# Changing a nanobody against the Cyclic-phosphate processing Receiver domain-containing protein

Our target was the Cyclic-phosphate processing Receiver domain-containing protein.

Target sequence: MINVYLDDIRPCPRGFVAARSAEECLLLLTECEVDILSLDYELGFGQPNGLAVVHGLIAANKYPKRIFVHSSSMLGRANMVRDLRAANPAGVEVHDGPMPPSVLREAAEERRDA

Starting nanobody, numbered sequentially along the chain: EVQLLESGGGEVQPGGSLRLSCAASGFTISSSIMSWYRQAPGKQREWVSTILNNGSTLYAESVKGRFTISRDNAKNTLYLQMSSLRAEDTAVYYCAKLRSGGSIFDASDQAYWGQGTLVTVKP

Co-folded model of the target and the binder:
């Protein structure tokens, strides 16, 4: 399994694959088995936002095991979490907020890249 | 010192096949995210295919079903098997190693590049 970090600007944490757009993120989610997904809402001017990823997950009915939302946009975060919880995917953790340090350490230890 | 050395390029007829190789040294490819990119004359480098460190594979839509990325961990070598080649596949092909925290799809996020190998599909 892999971990995916969706953000157009912020540095991607160790143990994650970066996605810089909704399209890139959805390709990874479609083609790979994903453990941790951390979502931003704002992905650049004129670009689909993180809610597009949430709707893509729901439409495909294929989810990562754990979802975090690290967006500073309160409305964007609330909309993404609301829609994910309304879908209520079985066995999927939905977290209203960024990854805590313990999760970041777990992901970093899984990746042994030199 | 990290090095990537591509080989296997050449001239082929439309519909033909080639196998590209990328010999890696200075790191272990099985613990890395490795990609093929290509650059056609007058165009920017474009993503072709990726193999993730867990063995999962991804393909650009233009090559899906025709190209296969693989690796031989014992030889520390990345491969691209190309089949059903078309004129639009003519390009210099590069292997690349993703930097920590980079995006597969962004050429500026690749930490190391090979020198490239030319594939020419004759008209």
């Amino acid at each position: 399994m892999i971990n995916v970090y969706l953000d157009d600007i912020r540095p991607c944490p160790r143990g994650f694959v970066a996605a810089r757009s909704a399209e890139e993120c959805l390709l990874l989610l479609t083609e790979c088995e994903v453990d941790i997904l951390s979502l931003d809402y704002e992905l650049g001017f004129g670009q689909p936002n993180g809610l597009a990823v949430v709707h893509g997950l729901i439409a495909a009915n294929k989810y990562p095991k754990r979802i975090f939302v690290h967006s500073s946009s309160m409305l964007g975060r609330a909309n993404m979490v609301r829609d994910l919880r309304a879908a209520n995917p079985a066995g999927v953790e939905v977290h209203d907020g960024p990854m805590p340090p313990s999760v970041l350490r777990e992901a970093a230890e899984e990746r042994r890249d030199a | 010192e990290v090095q990537l050395l591509e080989s296997g390029g050449g001239e082929v007829q439309p519909g033909g096949s080639l196998r590209l190789s990328c010999a890696a040294s200075g790191f272990t490819i099985s613990s890395s995210i490795m990609s093929w990119y290509r650059q056609a004359p007058g165009k920017q480098r474009e993503w072709v295919s990726t193999i993730l460190n867990n063995g999962s594979t991804l393909y650009a839509e233009s090559v899906k079903g025709r190209f296969t990325i693989s690796r031989d961990n014992a030889k520390n070598t990345l491969y691209l098997q190309m089949s059903s080649l078309r004129a639009e596949d003519t390009a210099v092909y590069y292997c690349a190693k993703l930097r920590s925290g980079g995006s597969i799809f962004d050429a500026s996020d690749q930490a190391y590049w090979g020198q490239g190998t030319l594939v020419t599909v004759k008209p």

Every structure and outcome here was predicted by computer, and none was checked by experiment.

## D106S

We began in the nanobody's CDR3, where D106 formed a salt bridge with target R20. With serine there, predicted affinity was about the same, and the starting design remained our reference, the best so far. The serine found no lasting partner, so the bridge seemed dispensable, perhaps because binder D109 also paired with that arginine.

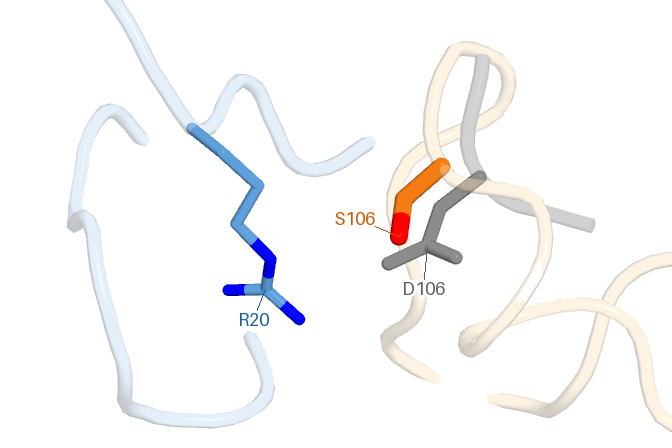
D106S beside target R20, with the old side chain gray, the new one orange and target residues blue. Only one of the repeated predictions is pictured each time, with dashes for its possible hydrogen bonds; the discussion ignores those that don't recur across predictions.

## L98H

The next mutant put histidine in place of L98, a CDR3 residue with no persistent hold on the target. It was predicted to bind more weakly. Yet the histidine hydrogen-bonded to target R111, binder S100 met target D113, and binder R99 was no longer close to the like-charged target R20. These contacts did not explain the loss.

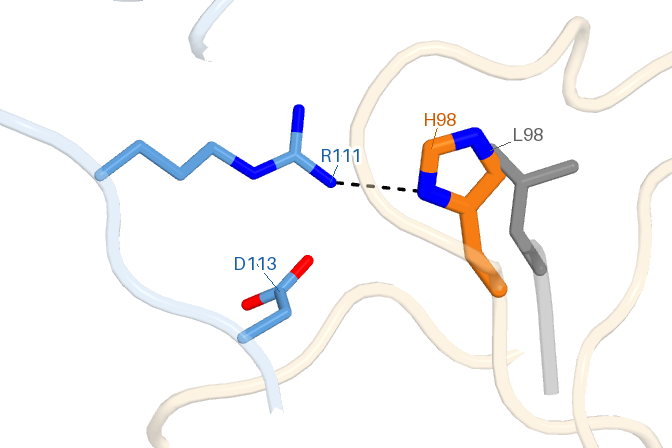
L98H with target R111 and D113.

## S103F

Further along CDR3, S103 lay against target A18 and R20 and hydrogen-bonded to E24. With phenylalanine in its place, predicted affinity increased greatly, and this mutant became the reference.

The ring spread across target D8, A18, A19 and R20, while binder L58 reached target L28. The serine's hydrogen bond went, as did a backbone bond from binder G102 to target A18. Burying a broad, flat surface probably more than repaid both.

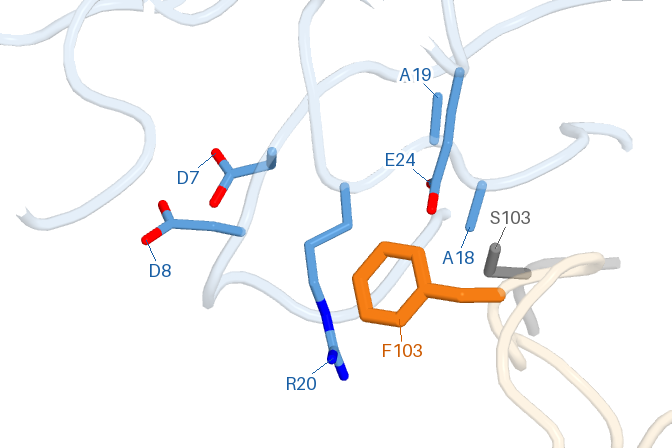
S103F among target D7, D8, A18, A19, R20 and E24.

## L58K

With F103 in place, we turned to CDR2, where L58 rested on target L28 and E31. A lysine here gave a far poorer predicted binder. The nanobody shifted, and the lysine touched target C32 and bonded to the backbone of E31 without forming a salt bridge. In the framework, K64 lost its bridge to target E31, and W47 left target L27. A nonpolar side chain apparently suited this edge of the helix better.

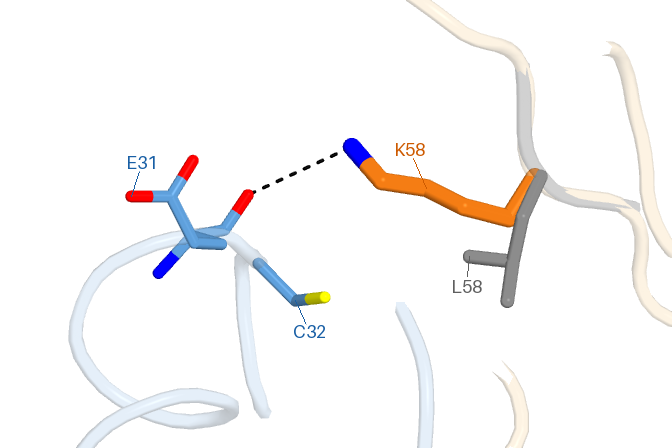
L58K near target E31 and C32, with the old binder laid onto the new pose.

## F103Q

Back in CDR3, glutamine replaced the ring covering target D8, A18, A19 and R20. Predicted affinity decreased sharply. The nanobody could not be placed reliably, so we had no new contacts to read, but a flexible amide was presumably a poor substitute for an aromatic face.

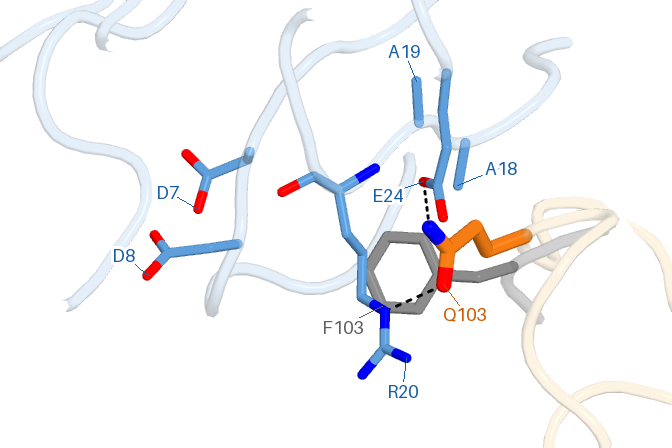
F103Q with target D7, D8, A18, A19, R20 and E24.

## F105I

Nearby, binder F105 leaned on E24 and L27 of the target helix, and this change made it isoleucine. The mutant was predicted to bind much more weakly. No trustworthy arrangement of the complex emerged. Isoleucine kept the position hydrophobic, but its short, branched shape may have covered too little of the helix.

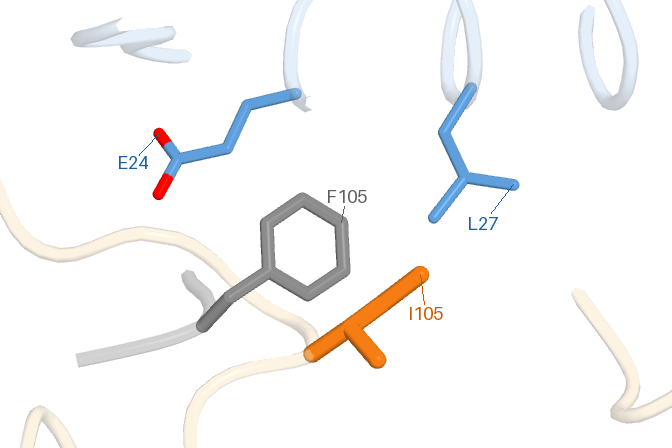
F105I beside target E24 and L27.

## F103L

What about leucine for binder F103, over target D8 and the stretch from A18 to R20? This was a far poorer predicted binder, with no dependable placement. Hydrophobic character alone did not seem to be enough.

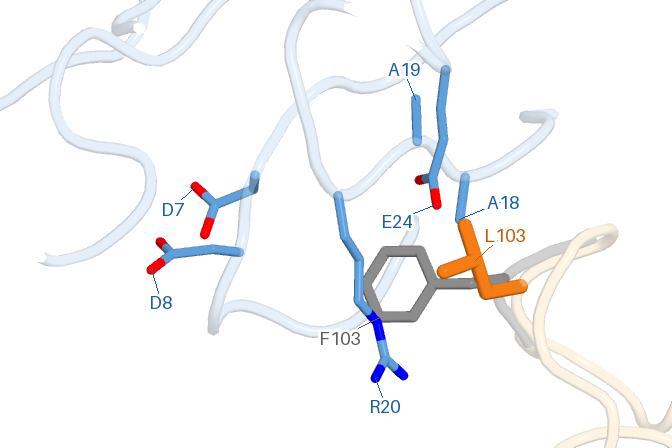
F103L among target D7, D8, A18, A19, R20 and E24.

## N54W

In CDR2, N54 only grazed target M1 and I2. When it became tryptophan, predicted affinity decreased steeply. The complex was too uncertain to interpret, though so large a ring may have crowded the target's N-terminus.

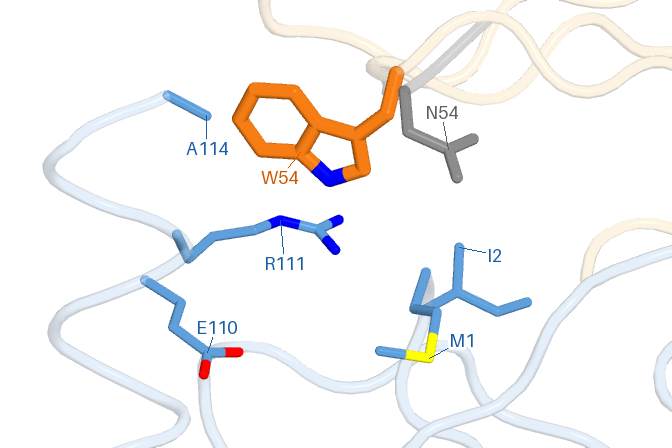
N54W laid onto the earlier design's pose, with target M1, I2, E110, R111 and A114.

## F105W

Tryptophan next replaced binder F105, which sat against target E24 and L27. The mutant was predicted to bind more tightly, and our reference became S103F+F105W.

The indole kept both contacts and added target L28, which position 105 had lost when S103F came in. Binder I104 gave up target V17, but wider coverage of the helix's leucines plausibly outweighed that.

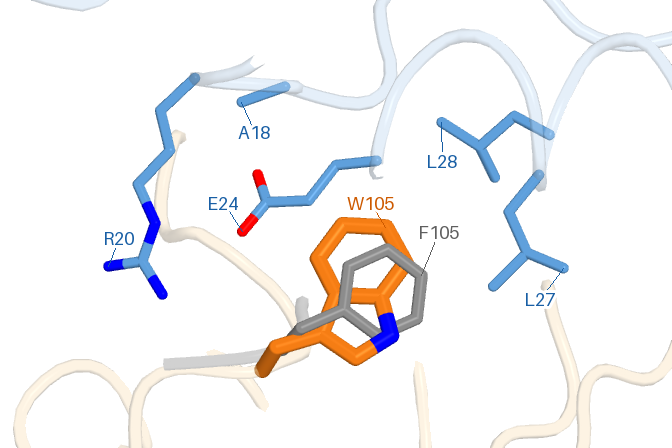
F105W with target A18, R20, E24, L27 and L28.

## F103M

In this reference, binder F103 covered target A18, A19 and R20. Changing it to methionine produced a much poorer predicted binder whose position on the target was unresolved. A pliable nonpolar chain apparently could not mimic the rigid ring.

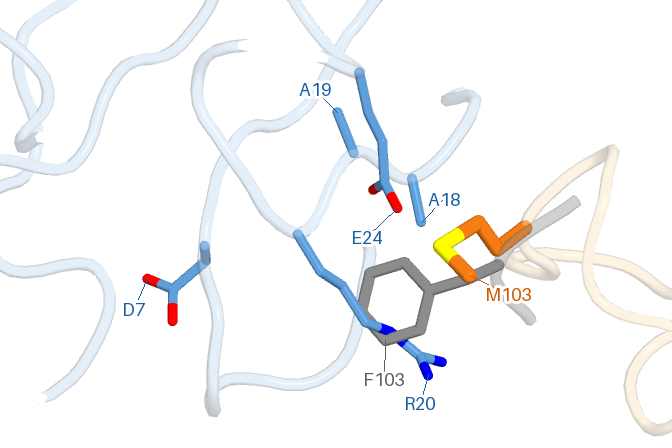
F103M near target D7, A18, A19, R20 and E24.

## F103S

Here the original serine returned in place of the ring on target A18, A19 and R20, while binder W105 stayed. Predicted affinity decreased. The nanobody moved, and the serine kept only target R20, although binder I104 regained target V17 and binder D109 bridged to R20. The ring therefore seemed to matter even alongside the tryptophan.

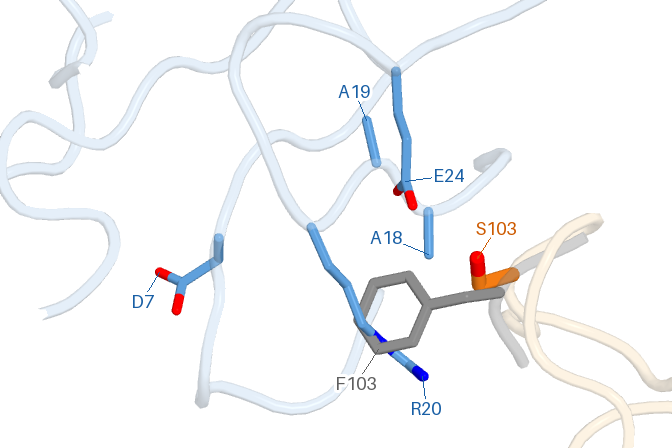
F103S with target D7, A18, A19, R20 and E24.

## G102Y

One step back in CDR3, G102 just brushed target A18. The tyrosine mutant was predicted to bind far more weakly, and it yielded no credible complex. Either the loop lacked room for a side chain, we might infer, or it needed a backbone shape that glycine adopts most easily.

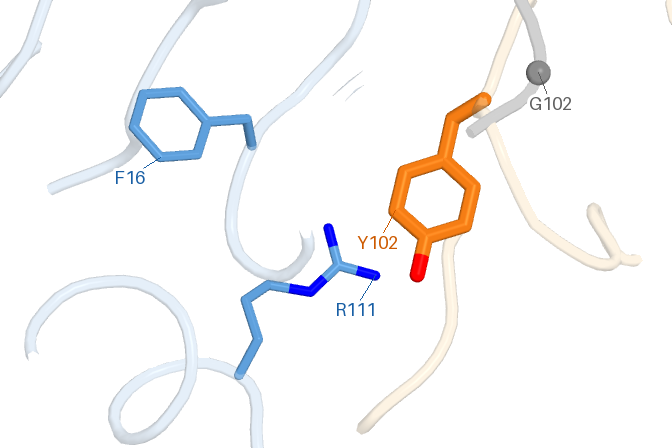
G102Y laid onto the earlier design's pose, with target F16 and R111.

## F103R

Arginine then took the place of binder F103 on target A18, A19 and R20. The result was a poorer predicted binder. In an altered pose, the arginine lay against target R20 and formed a salt bridge with E24, but left A18 and A19. Hydrogen bonds appeared elsewhere, while binder K64 lost target E31 and binder L58 lost target L28. The new polar contacts seemingly could not make up for those losses.

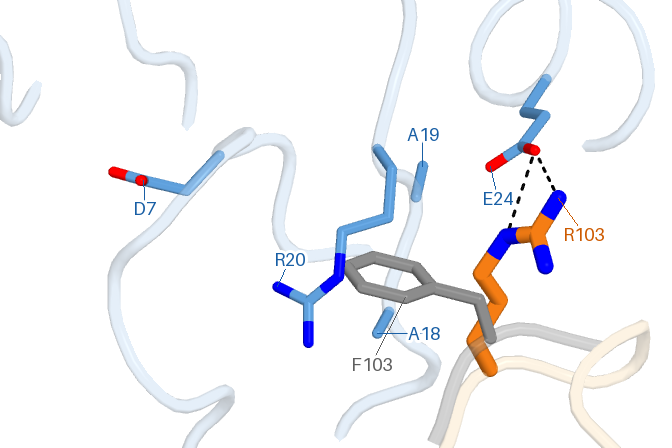
F103R among target D7, A18, A19, R20 and E24.

## G102A

This change added only a methyl group to binder G102, at its faint contact with target A18. Predicted affinity decreased greatly, and no reliable pose was found. Such a cost for so small a group suggested a backbone requirement or a very tight fit.

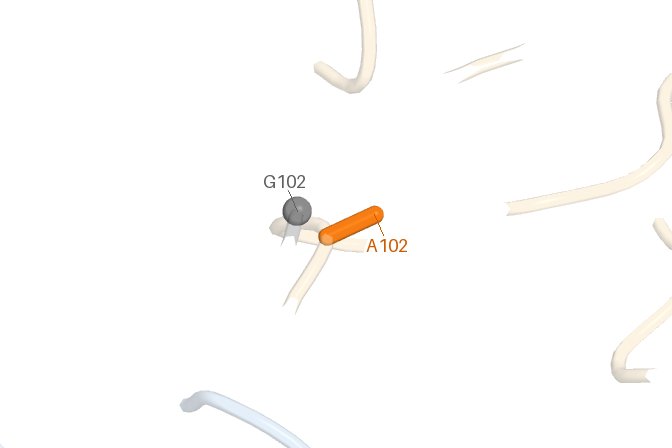
G102A, with no target residue near enough to be drawn.

## S31Q

Over in CDR1, S31 had no regular contact with the target. With glutamine there, the nanobody was predicted to bind about as tightly as before, and the reference stood. The longer side chain skimmed target D113 and A114, probably too lightly to matter.

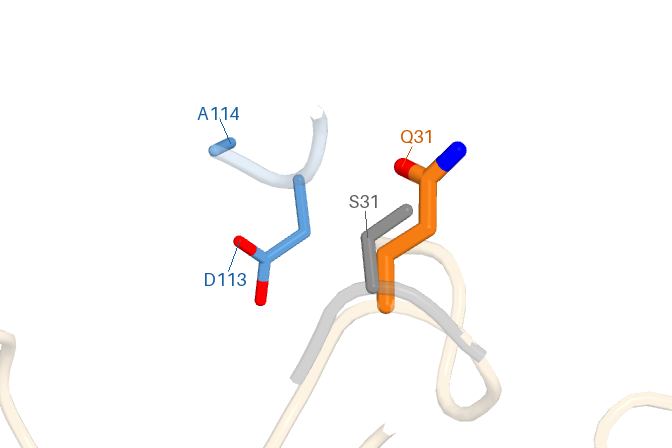
S31Q beside target D113 and A114.

## G102M

Methionine was also tried at binder G102, on the fringe of target A18. It made a far poorer predicted binder, again without a clear placement. Since small, aromatic and flexible side chains all fared alike, the likely problem was losing glycine itself.

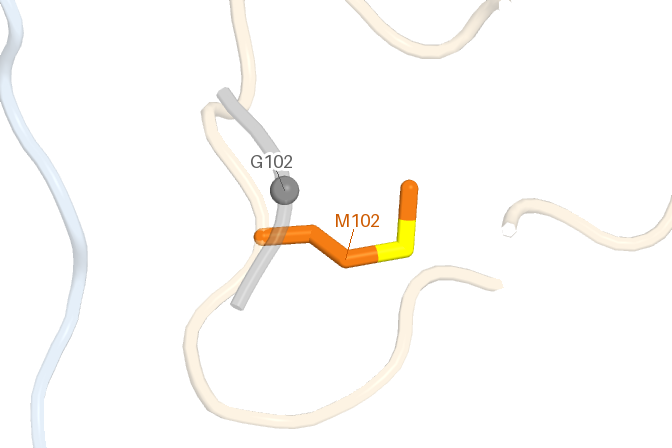
G102M, with no target residue within drawing distance.

## W105A

Binder W105 lay across target E24, L27 and L28, and this change trimmed it to alanine. The mutant was predicted to bind much more weakly. The alanine held nothing consistently, and as the nanobody shifted, its L58 left target L28 and its F103 traded target R20 for E24. The large ring had probably helped seat the surrounding interface too.

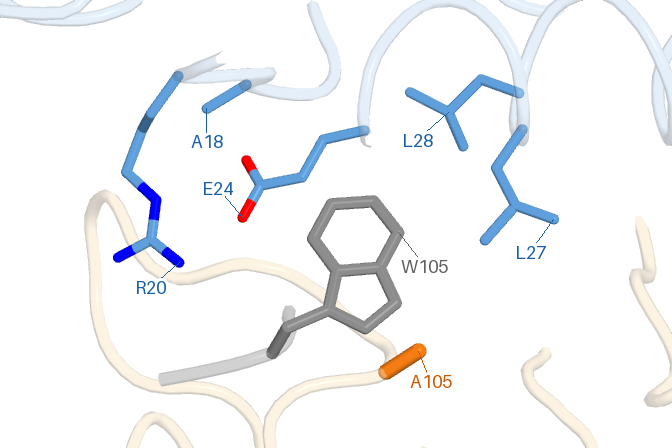
W105A with target A18, R20, E24, L27 and L28.

## S103F+F105W

The best design overall carried S103F+F105W. It was predicted to bind far more tightly than the start, and its interface was modelled with confidence.

Final nanobody: EVQLLESGGGEVQPGGSLRLSCAASGFTISSSIMSWYRQAPGKQREWVSTILNNGSTLYAESVKGRFTISRDNAKNTLYLQMSSLRAEDTAVYYCAKLRSGGFIWDASDQAYWGQGTLVTVKP

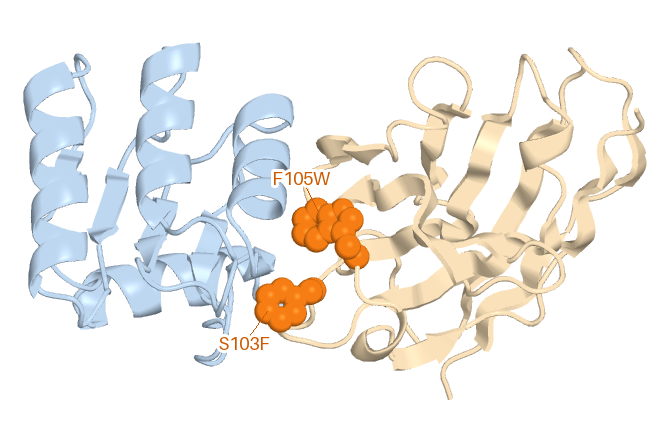
The whole final complex, with the target pale blue, the binder pale orange and the side chains that differ from the start as orange spheres.

So what did this target want? Above all, the predictions favored two aromatic side chains in CDR3. At binder position 103, phenylalanine covered the target's strand residues A18 and A19 and the adjoining R20, and no polar, charged or aliphatic substitute tried could match it. At position 105, a large ring suited the target helix at E24, L27 and L28, with tryptophan ahead of phenylalanine and the smaller isoleucine and alanine far behind.

Around that pair, the predictions favored keeping glycine at 102 and leucine at 58, the latter against target L28 and E31. Binder W47 on target L27, binder L52 on target I2 and the salt bridge from binder K64 to target E31 also formed part of the interface, though none was changed directly. Binder D106 still paired with target R20, but had appeared dispensable in the starting design.

The predictions argued against a side chain at 102, lysine at 58, tryptophan at 54 and histidine at 98. Mutants that gained hydrogen bonds or salt bridges did not come out ahead, and both increases in predicted affinity came from laying a larger aromatic surface against the target.